# Substitutions in a minibinder for a halobacterial HTH-type transcriptional regulator

The target is an HTH-type transcriptional regulator from Halobacteria.

Target sequence: MTTDDSSEDPADGDAAGPEAVERARERVIEAMERSAEIYGLNRSYGRLYGTLFFADDPVSLDELVAESGYAKSTISTAMKDMERLHLVHRRSVPGEGKKAFFEAERDFWTVLQEFLRREVRREIDTMTRALEEAEAALEGVDDERARSDLEKVRDLRRTYERSEQLVGILTGSSVDRLTGLVDRLRRE

Starting binder: PNFFFRVLQFLSELIDDDGETSEEKREKTRRLLEEAVAEYKRNGNSFATIMAIIVLEIVYFLLQ

Structure prediction before any mutation:
Amino acid sequence: MTTDDSSEDPADGDAAGPEAVERARERVIEAMERSAEIYGLNRSYGRLYGTLFFADDPVSLDELVAESGYAKSTISTAMKDMERLHLVHRRSVPGEGKKAFFEAERDFWTVLQEFLRREVRREIDTMTRALEEAEAALEGVDDERARSDLEKVRDLRRTYERSEQLVGILTGSSVDRLTGLVDRLRRE
Amino acid sequence: PNFFFRVLQFLSELIDDDGETSEEKREKTRRLLEEAVAEYKRNGNSFATIMAIIVLEIVYFLLQ
Repeated sequence: MTTDDSSEDPADGDAAGPEAVERARERVIEAMERSAEIYGLNRSYGRLYGTLFFADDPVSLDELVAESGYAKSTISTAMKDMERLHLVHRRSVPGEGKKAFFEAERDFWTVLQEFLRREVRREIDTMTRALEEAEAALEGVDDERARSDLEKVRDLRRTYERSEQLVGILTGSSVDRLTGLVDRLRRE
Repeated sequence: PNFFFRVLQFLSELIDDDGETSEEKREKTRRLLEEAVAEYKRNGNSFATIMAIIVLEIVYFLLQ
């Protein structure tokens, strides 16, 4: 059962928002179309994402066809691609069986923090462990190449240590630490 | 390391750099953003590249 306000239902005199709201939404959607072109994507991706962005509930393929005018195959391809890009999420709606519905990702800050906590920290931990092992193996070897390699390993380990510190700030709950980071970035 | 790690290293250097103007930092950010978009077009499958683009757009905004 969908909660998308069945568009075929009763005539509604004045419950709709003001005309200015619709013009503002359309301007944002047009900007999203232009952004898609800049990134080498079809303009349809920008319009479809924007349609989902302003929808109150998940939207079916048939509804996207009706609202956009794009062919169903065009929309299906765009939804698949944007789902892979984490811009769109496929949803199931109770009572609709296996019919696919789609919803736009809107909270990119949370998505970024989850990515940092899971994937980036895992990579940092893996590389830090490998660099510690390499450092231990290279220390004490009386060879010019080994001393050169040790220096490279230590430099890379410092890079990962700085990355870990930055990730800690970006994923932490302290507004003061984040604000301090932003202030340092903007200071010059 | 993946493209996102390049962005983390770039940010670390940008934050610690005292000698560049905001405009110079913005231009460097714009150039790396172009590289991130090019990497996305080549790969098409990299969530890390999308995260890199998001971070670089935020930085670019903050530097105006």

All structures and effects on binding come from computation and are at best reasonable guesses, not measurements.

## 1. N45P

Set against the starting binder, the first baseline, the N45P variant has inferior predicted binding. Binder N45 lies in a loop with no steady target contact, and the variant cannot be placed on the target with confidence. Proline restricts the backbone, but the contacts do not explain the loss.

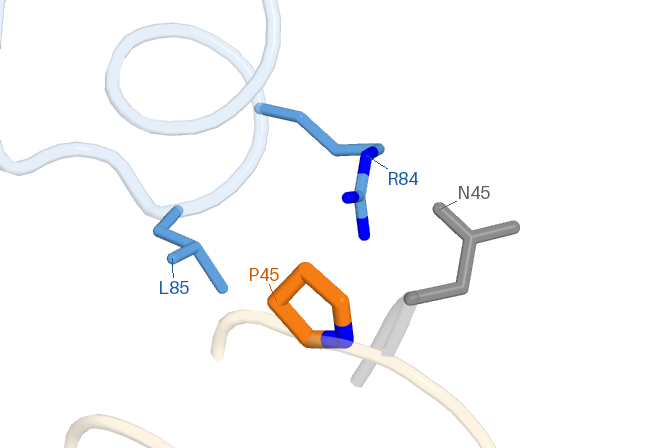
N45P laid onto the earlier pose near target R84 and L85, with the old side chain gray, the new one orange and target residues blue. Only one of the repeated predictions is pictured each time, with dashes for its possible hydrogen bonds; some don't hold up in repeat predictions, and the text doesn't count them.

## 2. P1K, L8F, F47L and I50L

For P1K, L8F, F47L and I50L, predicted binding is much lower, and no reliable pose emerges. Binder P1 and I50 only graze the target, but L8 in helix 1 rests on target S163, L166 and V167, and F47 in helix 3 on target H86, V111 and F115. Enlarging one packed side chain while shrinking another may spoil the fit.

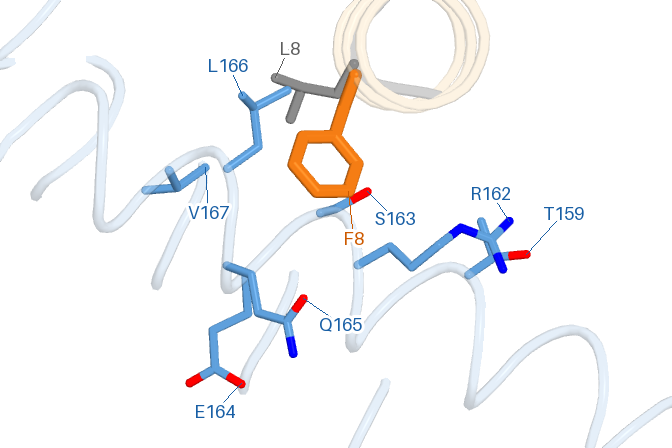
L8F laid onto the earlier pose, near target S163, L166 and V167.

## 3. L11I, F47T, L62Q and L63T

Consider L11I, F47T, L62Q and L63T, which are predicted to hurt binding. Binder L11 meets target L166, while L62 and L63, at the end of helix 3, cover target L185. Polar replacements there and at F47 plausibly weaken hydrophobic packing, though the pose is too uncertain to tell.

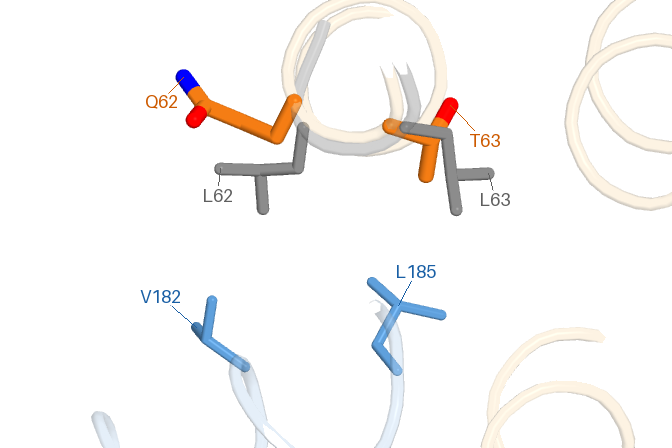
L62Q and L63T laid onto the earlier pose, beside target V182 and L185.

## 4. I54D

The predicted effect of I54D on binding is negative, and the placement becomes uncertain. Binder I54 in helix 3 leans on target F108. Burying a carboxylate against an aromatic ring is costly without a hydrogen-bond partner, which this design may not supply.

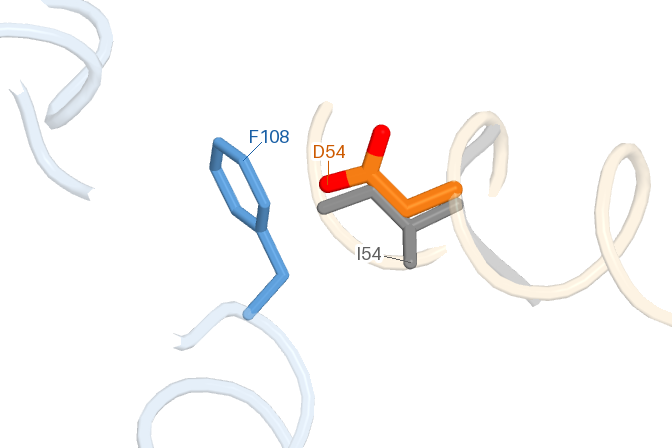
I54D laid onto the earlier pose, beside target F108.

## 5. M51L

Against the baseline, M51L proves far inferior in predicted binding and yields no dependable pose. Binder M51 in helix 3 nestles among target V111, L112 and F115. Leucine is also hydrophobic, so its shorter, branched shape is the likelier problem.

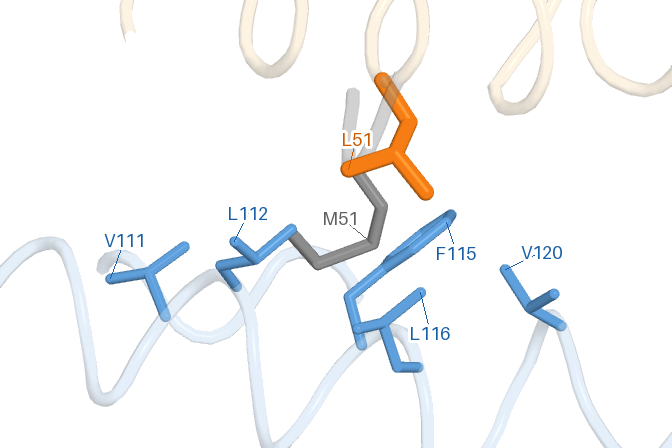
M51L with target V111, L112 and F115.

## 6. F5I, L8F and I50Q

For F5I, L8F and I50Q, computed binding is much lower, with the pose unresolved. Binder F5 in helix 1 lies against target I124, Y160 and S163, whereas I50 only brushes target L85. Crowding by L8F is again possible, but the effects cannot be separated.

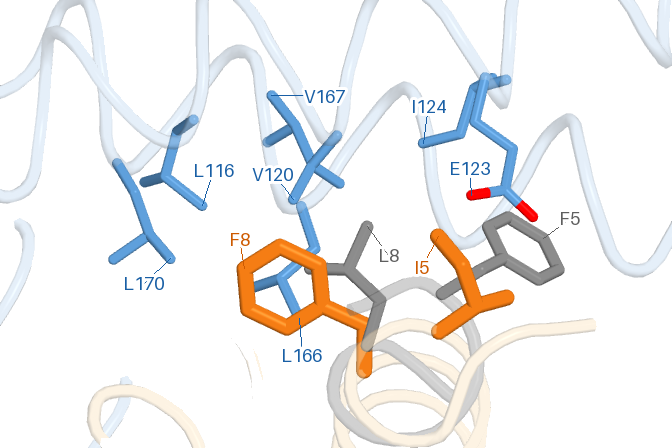
L8F and F5I with target I124, L166 and V167.

## 7. L8F, K41H and L62Y

Take L8F, K41H and L62Y, which are expected to hurt binding greatly. Binder K41 in helix 2 scarcely reaches target I38 and Y39, while L62 sits on target V182 and L185. No trustworthy pose results, and aromatic rings may be too bulky for either leucine site.

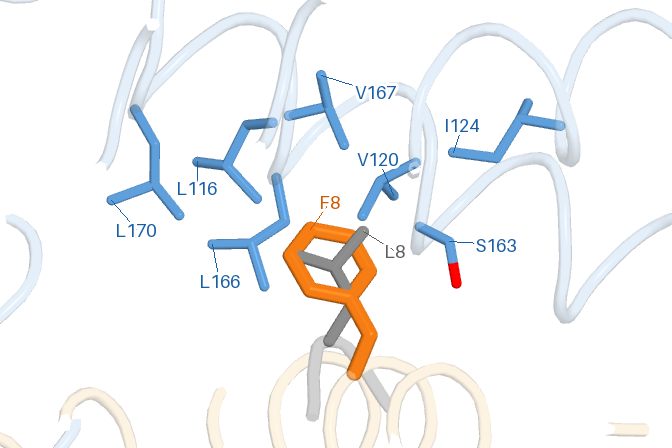
L8F with target S163, L166 and V167.

## 8. V59W

The modelled effect of V59W is strongly negative, leaving the binder's position in doubt. Binder V59 in helix 3 contacts target L185. The much larger indole probably cannot fit where valine does.

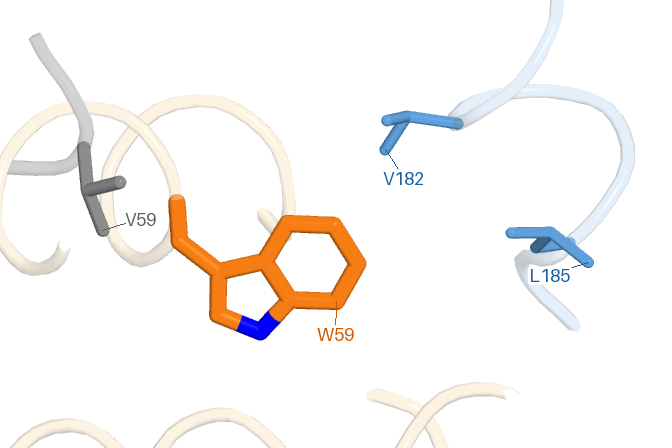
V59W beside target V182 and L185.

## 9. F4W, L8F, K25Q and F47V

Compared with the baseline, the F4W, L8F, K25Q and F47V variant has far inferior predicted binding and no credible pose. Binder F4 occupies a hydrophobic patch of target L112, F115, L116 and V120, and K25 hydrogen-bonds to the target L185 backbone. Both interactions are at risk, as is the packing of F47. L8F has accompanied a large predicted loss each time, though never alone.

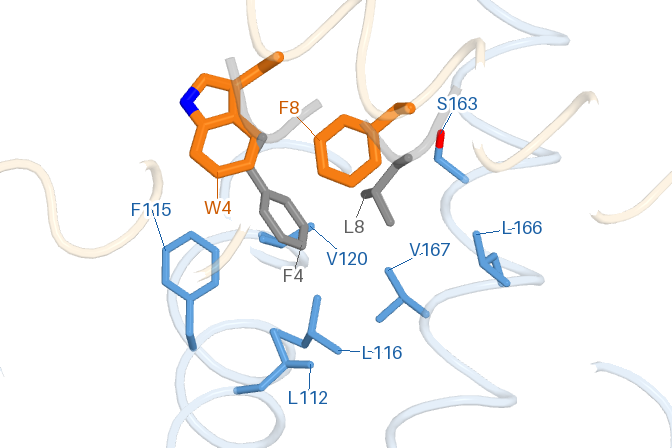
L8F and F4W laid onto the earlier pose, near target F115, L116 and L166.

## 10. S12L, I15T and E20K

For S12L, I15T and E20K, predicted binding is much lower and the pose unreliable. Binder S12 skims target R162 and L166, and E20 has no steady partner. Binder I15 fits against target L181, R184 and L185, so the smaller, polar threonine is a plausible cause. The starting binder remains the baseline.

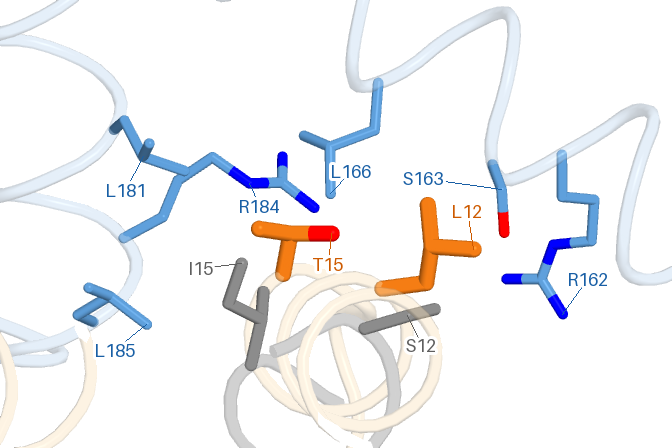
I15T and S12L with target R162, L166, L181 and L185.

## 11. F5M

Consider F5M, which is predicted to help binding and becomes the baseline. Binder M5 keeps the ring's contacts with target I124 and Y160 and exchanges target S163 for E123. A slimmer aliphatic chain may settle better here. Elsewhere, binder S22 gains packing and a hydrogen bond with target E188.

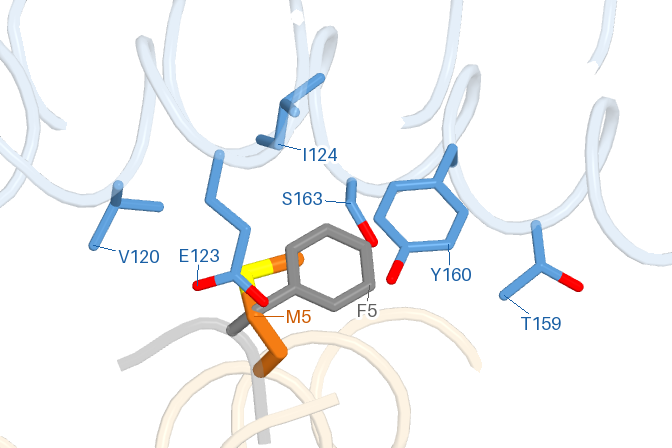
F5M with target E123, I124, Y160 and S163.

## 12. N2S

The predicted effect of N2S is positive, and it is carried forward. Binder N2, just before helix 1, already hydrogen-bonds to target E123. Serine keeps that interaction and adds a backbone hydrogen bond, perhaps because its short side chain allows a closer approach. The contacts of binder S22 with target E188 lapse.

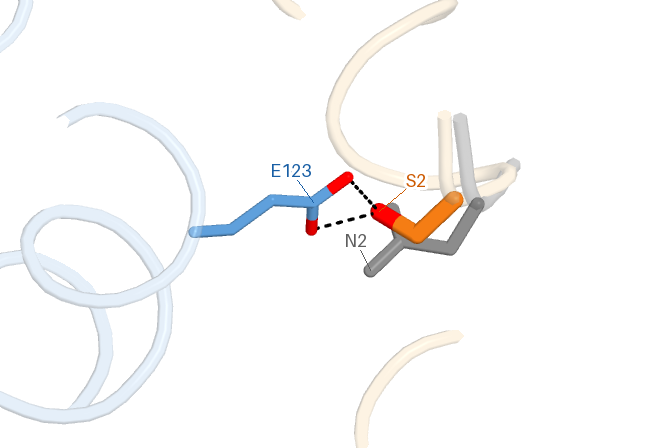
N2S beside target E123.

## 13. M5I, Q9D, E20M and Y40R

Set against the baseline, M5I, Q9D, E20M and Y40R give superior predicted binding and are all kept. Binder D9 stays against target T159 and adds a salt bridge to target R162, while I5 preserves methionine's contacts, suggesting that isoleucine was not the main problem in round 6. Binder M20 remains peripheral. Binder R40 lies against target Y39 and G40 but lacks tyrosine's hydrogen bonds to that stretch of backbone. Binder P1 also settles onto target L156 and Y160. The salt bridge is an attractive explanation, but is not tested alone.

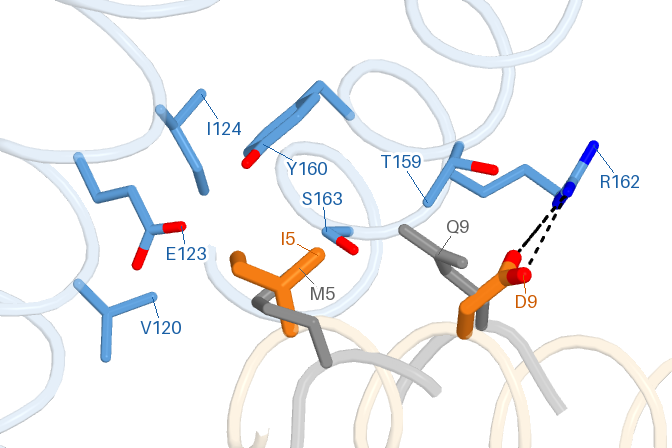
M5I and Q9D with target I124, T159, Y160 and R162.

## 14. V55T

For V55T, predicted binding is about steady, and the baseline stands. Binder V55 in helix 3 rests on target L112, which threonine hardly reaches. That contact seems to contribute little, or the similar shape may suffice.

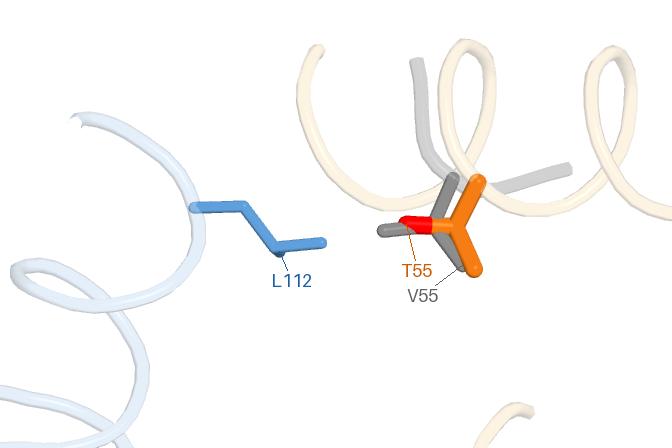
V55T beside target L112.

## 15. M51Q

Take M51Q, which leaves expected binding essentially unchanged and is not adopted. Binder Q51 retains target F115 but loses L112. Elsewhere, binder R40 gains target L41, and binder D16 loses its salt bridge to target R184. Glutamine resembles methionine in reach, so shape may matter more here than hydrophobicity, although M51L was tried on a different baseline.

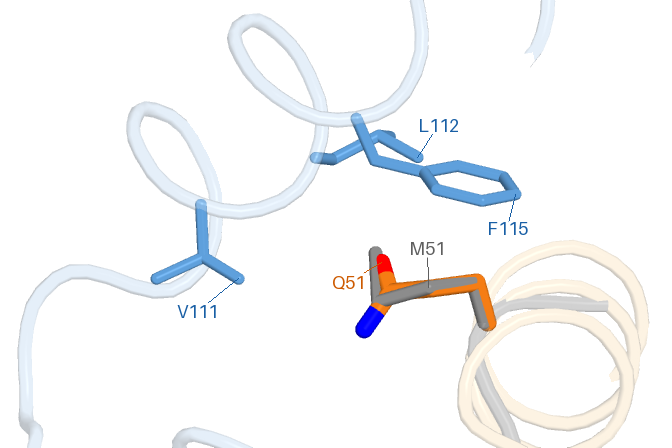
M51Q with target V111, L112 and F115.

## 16. E13K, N45P and I50G

The computed effect of E13K, N45P and I50G is positive, and they enter the baseline. Binder P45 now packs against target I38 and G40, G50 just grazes target Y39, and binder F47 gains a backbone-to-backbone hydrogen bond with that tyrosine. Binder R40 and I53 lose their packing on it. Binder K13 brings a like charge near target R162, an unlikely source of the gain. Proline was unfavorable alone in round 1, so its value appears to depend on context, perhaps on room left by glycine.

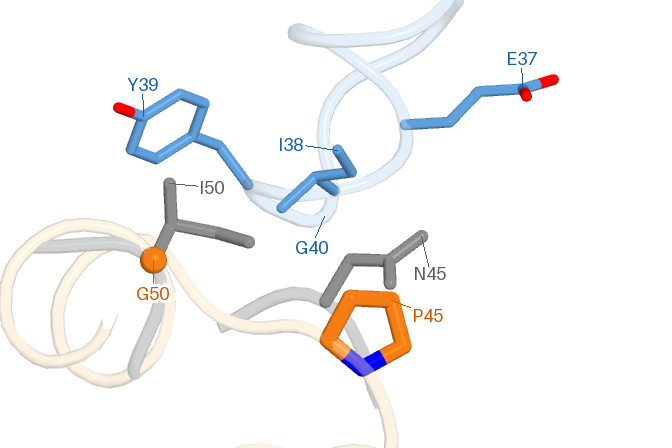
N45P and I50G, with the old binder laid onto the new pose, beside target I38, Y39 and G40.

## 17. D17S, L32M and I54D

Against the baseline, the D17S, L32M and I54D variant has superior predicted binding and replaces it. Binder positions 17 and 32 have no steady target contact before or after. Binder I54 by now lies on target Y39, and D54 keeps that packing, adds a hydrogen bond to it and meets target F108. The tyrosine may be the polar partner missing in round 4, though the companion substitutions could contribute. Binder I58 also gains target F108, and L62 gains target L185.

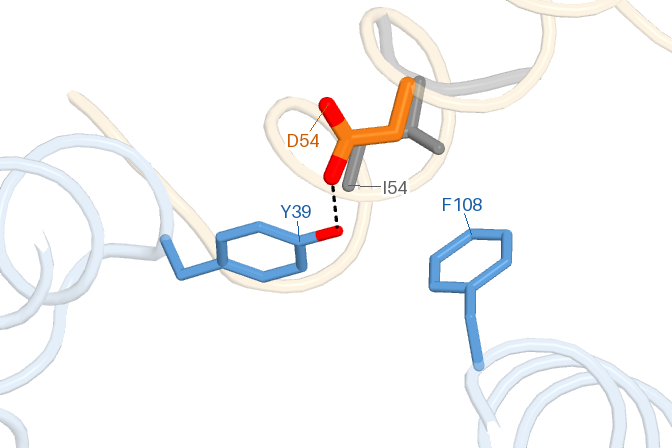
I54D with target Y39 and F108.

## 18. I5V, K13R and P45L

For I5V, K13R and P45L, predicted binding is lower, and the baseline stands. Binder V5 loses target I124 despite gaining a backbone hydrogen bond to target S163, and L45 loses target I38. Binder R13 packs against target R162, still with like charge. Reduced packing or repulsion could each contribute.

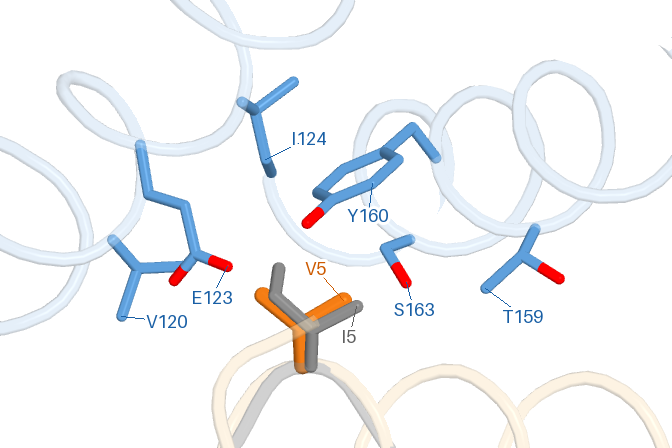
I5V with target E123, I124, Y160 and S163.

## What this target wants from a binder

The best design comes from round 17, with a confidently modelled interface and far better predicted binding than the start.

Final binder: PSFFIRVLDFLSKLIDSDGMTSEEKREKTRRMLEEAVAERKRNGPSFATGMAIDVLEIVYFLLQ

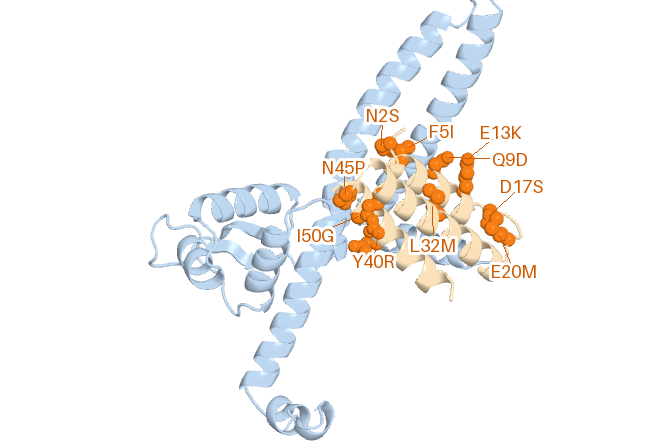
The final complex, with the target pale blue, the binder pale orange and side chains that differ from the start as orange spheres.

The predictions favor a hydrophobic face of closely fitted side chains. Binder F4, F47 and M51 gather around target F115, L8 meets target L166, and L14, I15, V59, L62 and L63 surround target L185. Position 5 appears to suit methionine or isoleucine, both of which reach target I124. Position 51 tolerates glutamine, and position 55 threonine.

Polar groups are favored where they find partners: binder S2 with target E123, D9 with target R162, K25 with the target's C-terminal backbone, and D54 with target Y39. D54 and the loop residue P45 succeed only in combinations on later baselines, and each is unfavorable alone in the starting binder.

The clearest substitutions to avoid are leucine at position 51 and tryptophan at 59. On the weaker evidence of combined substitutions, the predictions also discourage phenylalanine at 8, smaller side chains at 47, and polar ones at 15, 62 and 63.